# Side-chain replacements in a nanobody designed against an antibiotic biosynthesis monooxygenase

The target is an antibiotic biosynthesis monooxygenase from Paracoccaceae, or possibly one domain of it.

Target sequence: MPYVISHFFPAGTAAQYEAAMRAMNGALGRIPEGQIAHVAGPVPGGFQVIAIQESKDSWDRFMTEVFAPLMGRGIKGGFTAPPTELAFEATHFYR

Starting nanobody, numbered sequentially along its chain: QVQLVETGGGSVQAGDSLTLSCAASERLSDNYFVGWYRQVPGKEREPVAALDWGTGRTNYADSVEGRFTISRDNAKNTMYLRMSSLKPEDTAVYYCAAIDAYSMFFAKLYWGQGTQVTVSS

The two are predicted to dock like this:
Amino acid sequence: MPYVISHFFPAGTAAQYEAAMRAMNGALGRIPEGQIAHVAGPVPGGFQVIAIQESKDSWDRFMTEVFAPLMGRGIKGGFTAPPTELAFEATHFYR
Amino acid sequence: QVQLVETGGGSVQAGDSLTLSCAASERLSDNYFVGWYRQVPGKEREPVAALDWGTGRTNYADSVEGRFTISRDNAKNTMYLRMSSLKPEDTAVYYCAAIDAYSMFFAKLYWGQGTQVTVSS
């Protein structure tokens, strides 16, 4: 079942997103394994990021193997406040 | 705010085993990651092992895979790093960390003060 993660970053900017993506790409060198789609853009009041993963397990693997080690080093210029999250298992998925 | 207390560091000989402990001041929720990092003077701090508190999933740096094991005791809010087959290159200050992860783009980090591990030949 695809797993969908939506994060809204209040007052977030494209520059903050790009800094985080550069740090992640430097650590990984590719898009995260198990990611079906990734979209991001400015919205009223901040910045929206949405990822669709092949499964929740693929998301949990990414968080453990890539994100947690990366955060131990920090991300200069990234987002400065926690996002609002909506996450769910998709019951309908069309391409 | 999470406080972390490290114990178990010391001096050992190559080939020995040593177990580090890191106790958290409060119960960690399922969104936390915990981990061990190490730093040799003059070099950047590097990841050694990480554990997803909620799922138990682990990850290891290539240089320690097969020799080190990270584990947890939920009832004690404590994580461990069992280090076996220690080598002189494992000599470093070891830091435990707790990572309150909110997103692939944002987390809060809490660090222990570090514990010295010295491995002599």
């Amino acid at each position: 079942m695809p797993y969908v993660i939506s994060h809204f970053f209040p007052a977030g900017t494209a520059a903050q997103y790009e800094a985080a993506m550069r740090a992640m790409n430097g650590a990984l060198g590719r898009i995260p394994e198990g990611q079906i789609a990734h979209v991001a853009g400015p919205v009223p009041g901040g910045f929206q990021v949405i990822a669709i993963q092949e499964s929740k397990d693929s998301w949990d693997r990414f968080m453990t193997e890539v994100f947690a080690p990366l955060m131990g080093r920090g991300i200069k210029g990234g987002f400065t406040a926690p996002p609002t999250e909506l996450a769910f298992e998709a019951t309908h998925f069309y391409r | 705010q999470v406080q972390l207390v490290e114990t178990g560091g010391g001096s050992v000989q190559a080939g020995d085993s040593l177990t580090l402990s890191c106790a958290a001041s409060e119960r960690l929720s399922d969104n936390y990651f915990v981990g061990w990092y190490r730093q040799v003077p003059g070099k950047e701090r590097e990841p050694v092992a990480a554990l997803d508190w909620g799922t138990g999933r682990t990850n290891y740096a290539d240089s320690v895979e097969g020799r080190f094991t990270i584990s947890r005791d939920n009832a004690k809010n404590t994580m461990y790093l069992r280090m076996s087959s220690l080598k002189p290159e494992d000599t470093a200050v070891y830091y435990c960390a707790a990572i309150d992860a909110y997103s692939m783009f944002f987390a809060k980090l809490y660090w222990g003060q570090g514990t010295q591990v010295t491995v002599s030949s």

All structures and binding effects described here are computational predictions that have not been tested by experiment.

## 1. R57->D

Introducing R57->D into the binder lowers its predicted affinity for the target. In the starting design, which serves as the baseline, this CDR2 arginine forms a salt bridge with target D57 and rests against target R61 and T64. Aspartate removes the like-charge pairing with R61 but probably repels the former salt-bridge partner. The variant has no reliably modeled binding mode.

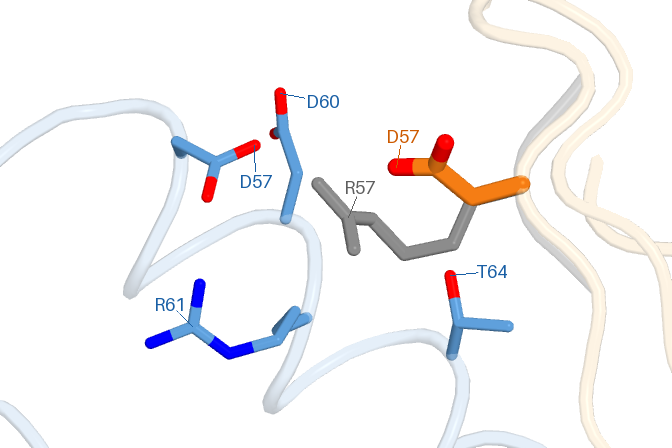
R57->D near target D57, D60, R61 and T64, with the variant overlaid on the earlier pose (old side chain gray, new one orange, target residues blue). Each close-up shows one of several predicted models, with close polar atoms joined by dashes; the text counts only contacts that most of the models share.

## 2. F105->M

For the F105->M variant, predicted binding deteriorates. Binder F105, in CDR3, occupies a largely hydrophobic pocket lined by target F9, Y17, A20, M21, H38, V49 and F79. Methionine is nonpolar but flexible, and may fill this aromatic-rich space less well than a flat ring. Its placement is uncertain, and the baseline stands.

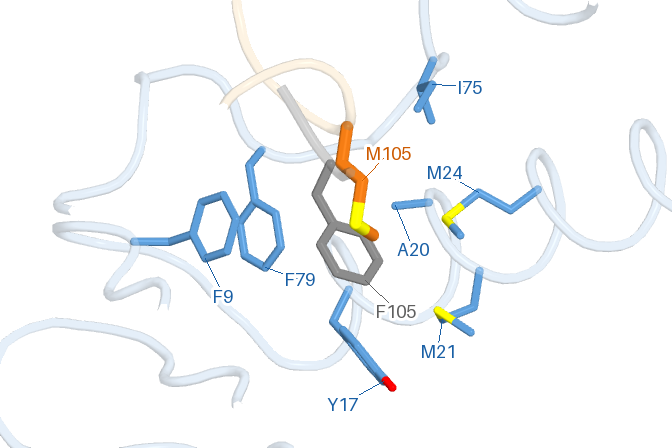
F105->M among target F9, Y17, A20, M21 and F79.

## 3. S103->E

Carrying S103->E, the binder forms a predicted interaction weaker than that of the baseline. The CDR3 serine hydrogen-bonds to target H7 and lies against P83. A longer, charged glutamate may be hard to accommodate there, although no dependable complex emerges to confirm this. Serine is retained.

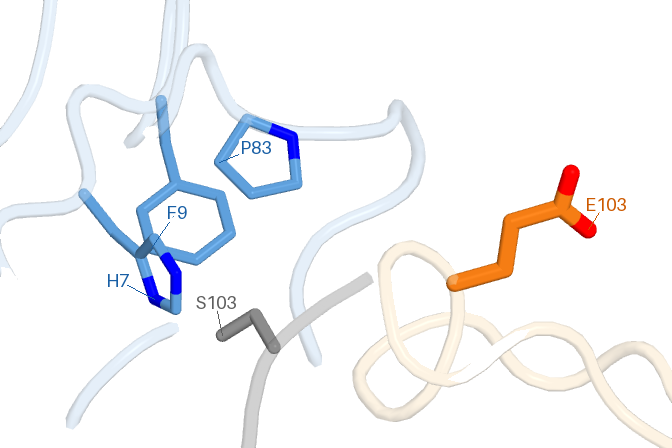
S103->E beside target H7, F9 and P83, with the variant overlaid on the earlier pose.

## 4. F33->L/R57->Y/I99->F/S103->G

Introducing F33->L/R57->Y/I99->F/S103->G reduces the computed affinity. In the baseline, binder F33 (CDR1) covers the helical target residues M63, T64 and A68, and binder I99 (CDR3) also meets A68. The replacements reshape this nonpolar patch while removing the groups that bond to target D57 and H7. With the pose unresolved, the loss cannot be assigned to any one of them, and none is kept.

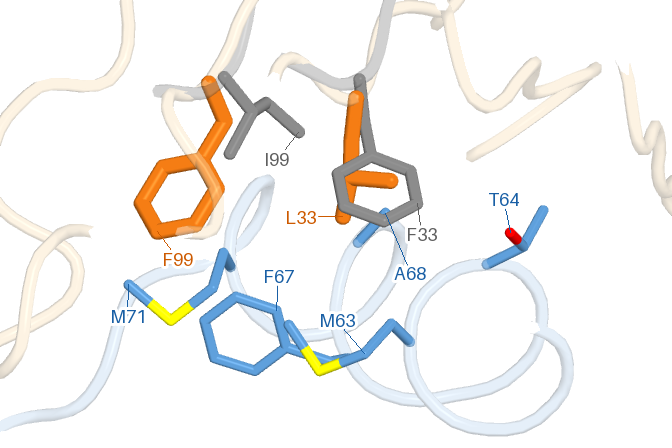
F33->L/I99->F near target M63, T64, F67 and A68, with the variant overlaid on the earlier pose.

## 5. L28->I/S103->A

For the L28->I/S103->A variant, binding is predicted to worsen. Binder L28, in CDR1, has no persistent contact with the target, while alanine at 103 lacks the hydroxyl that bonds to target H7. That bond is a plausible cause, but the variant's geometry is uncertain and an indirect effect of I28 remains possible. The baseline is unchanged.

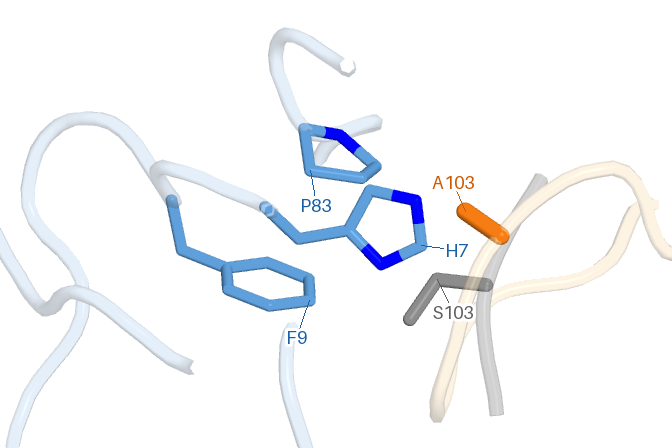
S103->A beside target H7, F9 and P83.

## 6. L109->I

Carrying L109->I, the binder is expected to engage the target more weakly than the baseline does. This CDR3 leucine lies against target M71 and G72. Isoleucine preserves size and hydrophobicity but branches closer to the backbone. The variant cannot be placed reliably, and the contacts do not explain the loss. Leucine stays at this step.

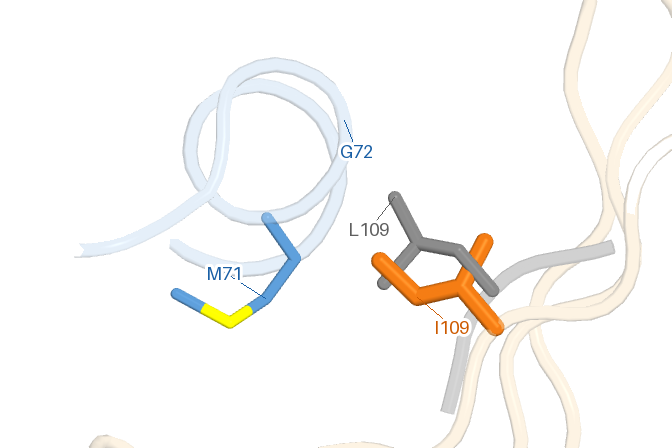
L109->I next to target M71 and G72.

## 7. R57->K

Introducing R57->K into the binder lowers its modeled affinity, so arginine remains. Lysine keeps the positive charge that complements target D57, yet gives no well-defined complex. Charge alone therefore seems insufficient: the reach and flat guanidinium group of arginine may be needed to form the salt bridge while lying against target R61 and T64.

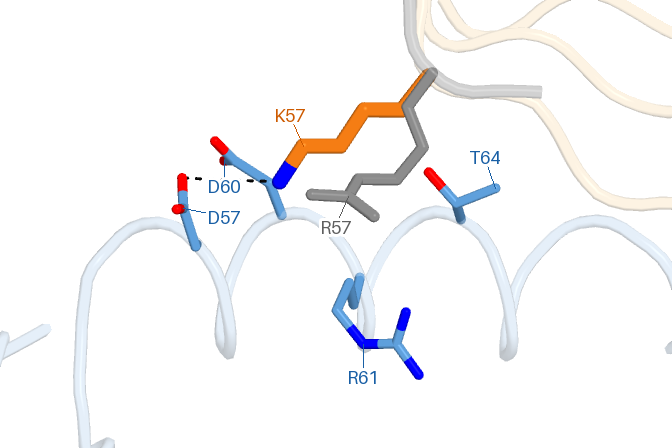
R57->K near target D57, D60, R61 and T64.

## 8. L109->Y

For the L109->Y variant, predicted binding declines, and the replacement is dropped. Tyrosine puts a large ring and a hydroxyl where leucine meets target M71 and G72. The added bulk may fit poorly so close to the helix backbone, but no trustworthy pose is available to show it.

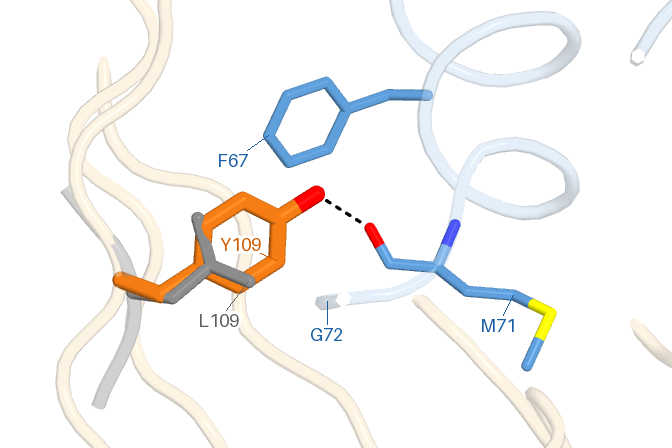
L109->Y near target F67, M71 and G72.

## 9. D52->Y/R57->K/A101->V/F106->L

Carrying D52->Y/R57->K/A101->V/F106->L, the binder forms a weaker predicted interaction than the baseline. Tyrosine at CDR2 position 52 removes a negative charge near target D60, which could help in principle. In CDR3, however, valine enlarges the side chain facing target F67, and leucine removes the ring spread over target T80 through P83. R57->K is already unfavorable alone, and the undefined pose leaves the other contributions unknown. All are discarded.

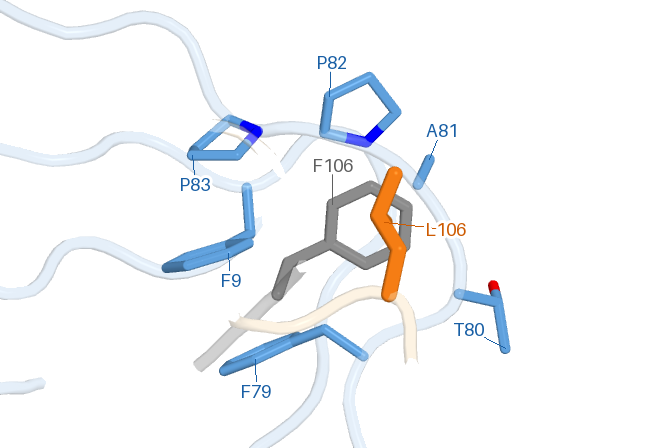
F106->L beside target F79, T80, A81, P82 and P83, with the variant overlaid on the earlier pose.

## 10. Y32->F/T55->N/Y102->H/A107->F

Introducing Y32->F/T55->N/Y102->H/A107->F raises the predicted affinity, and this variant becomes the baseline. In CDR3, binder A107 touches target F67 and M71, whereas F107 reaches F67 and I75. Elsewhere, binder I99 gains contact with F67, and binder M104 with M63 and F67.

Binder H102 keeps the tyrosine's contact with target P82 but loses that with P83 and the backbone hydrogen bond to H7. Position 32 (CDR1) still makes no lasting contact, and position 55 (CDR2) still only grazes target D60. Fuller hydrophobic packing around F67 is a plausible source of the gain, though no replacement is tested alone.

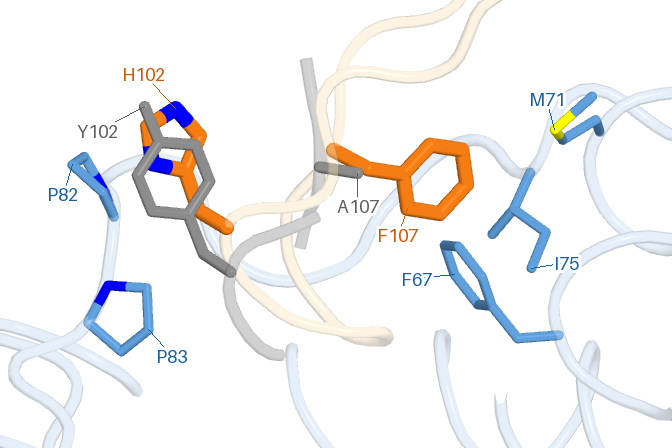
Y102->H/A107->F with target F67, M71, I75, P82 and P83.

## 11. N59->T/L109->I

For the N59->T/L109->I variant, predicted binding improves, and both replacements are carried forward. Threonine at CDR2 position 59 meets target T64 and E65, as asparagine does, and binder I109 keeps the leucine's contact with target M71. Binder I99 and M104 lose their recent contacts with target F67 and M63, respectively, so the contacts do not account for the gain. Since L109->I is unfavorable in step 6, either T59 outweighs it or its effect depends on the surrounding sequence.

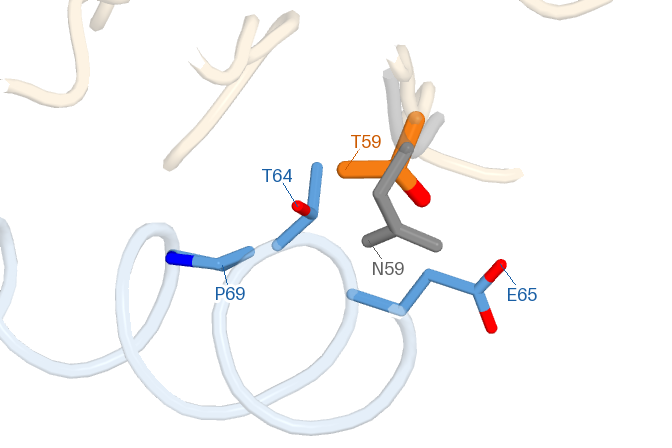
N59->T near target T64, E65 and P69.

## 12. A50->M

Carrying A50->M, the binder forms a predicted interaction stronger than that of the baseline, which it now replaces. The CDR2 alanine makes only glancing contact with target T64 and A68, while methionine settles against A68 and P69. The gain belongs to this single replacement, probably because a longer, flexible nonpolar side chain fills space that alanine leaves open beside the helix.

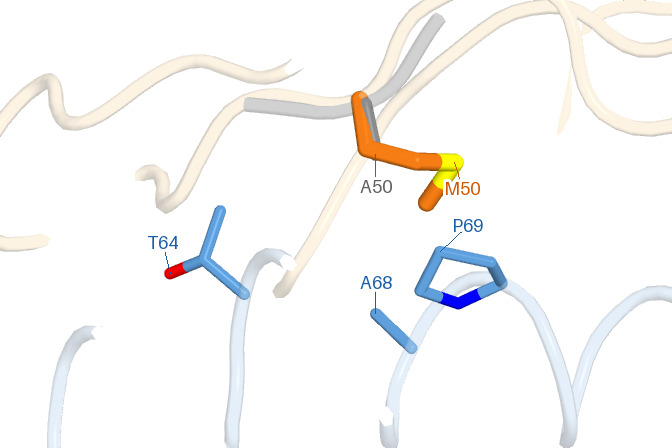
A50->M near target T64, A68 and P69.

## 13. F33->H/S103->Y/F105->N/F107->L

Introducing F33->H/S103->Y/F105->N/F107->L sharply lowers the predicted affinity, and the baseline is kept. Binder H33 preserves the phenylalanine's contacts and adds a hydrogen bond to target T64, but the pose shifts and CDR3 loses much of its hold. Binder N105 leaves the hydrophobic pocket, gives up a backbone hydrogen bond with target F79 and merely brushes M71 and P82. Binder Y103 lies against P82 with no bond to H7, and L107 has no stable contact.

Binder H102 also loses target P82, binder M104 loses W59 and F62, and binder R57 comes near the like-charged R61. Vacating the pocket is probably costly, although the replacements cannot be separated.

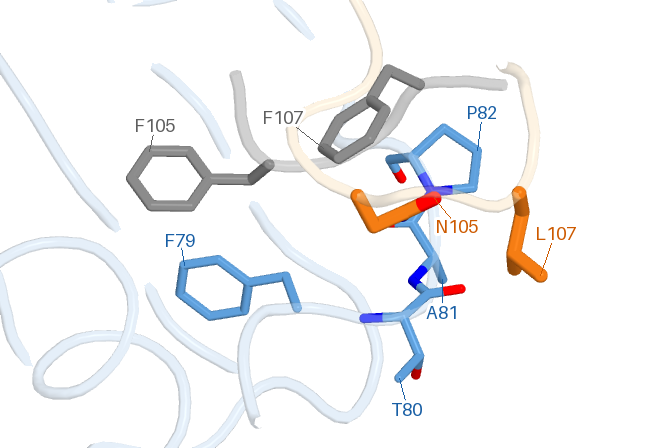
F105->N/F107->L near target F79, T80, A81 and P82, with the earlier binder overlaid on the new pose.

## 14. F33->T/R57->K/S103->T/F106->W

For the F33->T/R57->K/S103->T/F106->W variant, predicted binding deteriorates greatly, and no credible pose is found. Threonine at 33 offers less surface to target M63, T64 and A68, and lysine repeats an unfavorable replacement. Threonine at 103 keeps a hydroxyl but adds a methyl group near target H7, while tryptophan enlarges the ring lying along target F79 through P83. Any of these could contribute, and none is adopted.

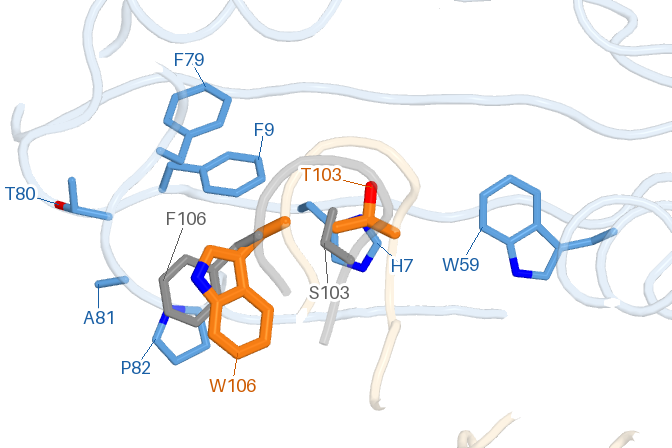
S103->T/F106->W near target H7, F9, F79, T80, A81 and P82.

## 15. S103->A/F106->Y

Carrying S103->A/F106->Y, the binder forms a much weaker predicted interaction than the baseline, which stands. Binder A103 touches target H7 and P83, but the hydrogen bond to H7 and the contact with F9 are gone. Binder Y106 still covers target T80 through P83 but no longer meets F79.

Neighboring binder residues loosen too: H102 loses target P82, F105 its backbone bond with F79, and F107 its contact with F67. Removing one hydroxyl and adding another thus appears to disturb the seating of CDR3, with the share of each unresolved.

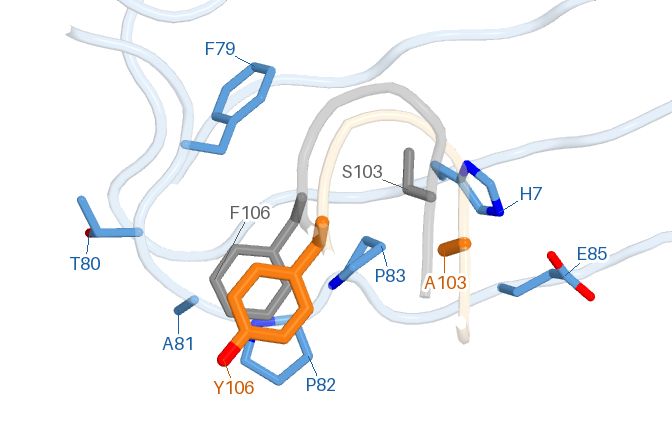
S103->A/F106->Y with target H7, F79, T80, A81, P82 and P83.

## 16. M50->K/N55->L

Introducing M50->K/N55->L into the binder markedly reduces its computed affinity, and both replacements are set aside. Lysine brings a charge to the site where methionine meets the nonpolar target residues A68 and P69, whereas binder N55 only skims target D60. Burying that charge is the likelier penalty, but the binding mode is uncertain and leucine may contribute.

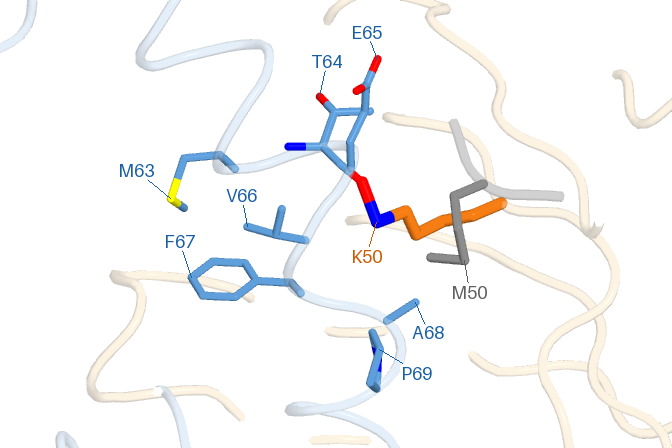
M50->K near target T64, E65, A68 and P69.

## 17. T59->N/F107->A

For the T59->N/F107->A variant, predicted binding weakens, so the baseline is retained. Both positions return to their starting residues. Binder N59 still meets target T64 and E65, and A107 keeps F67 and M71 but falls short of I75. Binder H102 loses target P82, and binder S103, though now resting against H7, loses its hydrogen bond to it and its contact with F9. The large ring at 107 may help seat the loop, but the paired reversal does not isolate it.

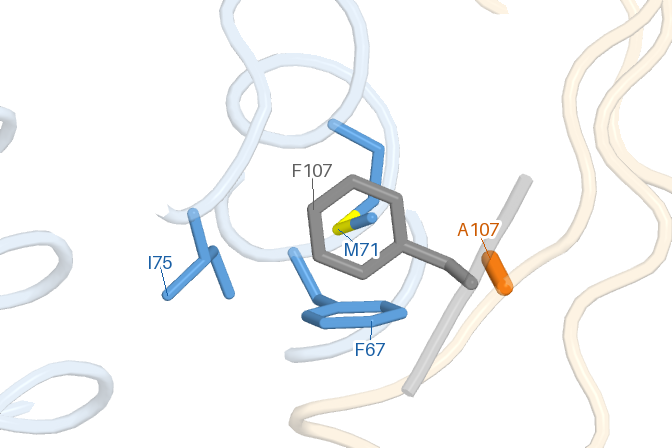
F107->A with target F67, M71 and I75.

## The final design and what the target favors

The best design is that of step 12, which carries Y32->F/A50->M/T55->N/N59->T/Y102->H/A107->F/L109->I. It is predicted to bind far better than the starting nanobody, and its interface is modeled with moderate confidence.

Final sequence: QVQLVETGGGSVQAGDSLTLSCAASERLSDNFFVGWYRQVPGKEREPVAMLDWGNGRTTYADSVEGRFTISRDNAKNTMYLRMSSLKPEDTAVYYCAAIDAHSMFFFKIYWGQGTQVTVSS

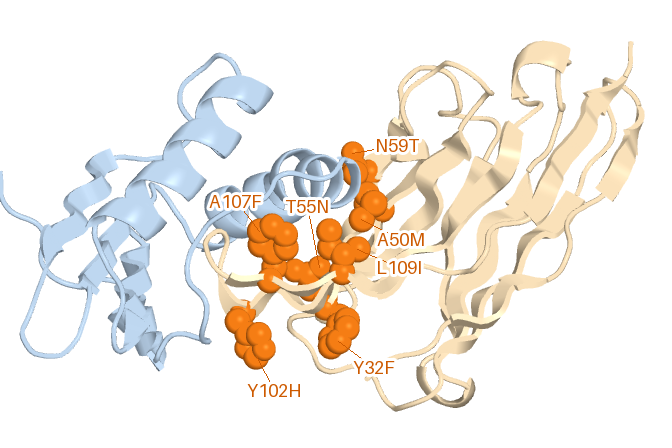
The final complex, with the target pale blue, the binder pale orange and side chains that differ from the start as orange spheres.

The predictions favor a largely hydrophobic CDR3. Binder F105 fills the pocket around target F9, Y17, M21 and F79, while F106 covers the target loop from F79 to P83. Binder M104 meets target M24, W59, F62 and F67, and F107 spans F67, M71 and I75. Every variant that replaces one of these rings scores as a predicted loss, though only F105 is tested alone.

Along the helical target surface from M63 to G72, the models favor nonpolar coverage by binder F33, M50 and I109, with T59 beside target T64 and E65. M50 is the only gain traced to a single replacement, and I109 is supported only together with T59 in the later background. Framework residues Y37, P47 and W111 complete this face, with Y37 hydrogen-bonding to the target backbone at A68 and G72.

The preferred polar partners are arginine at binder position 57, for the salt bridge to target D57, and a small serine at 103, for the hydrogen bond to target H7. The predictions argue against even conservative replacements at these sites, against a flexible or polar residue at 105 and tyrosine at 109, and, more tentatively, against a charge at 50.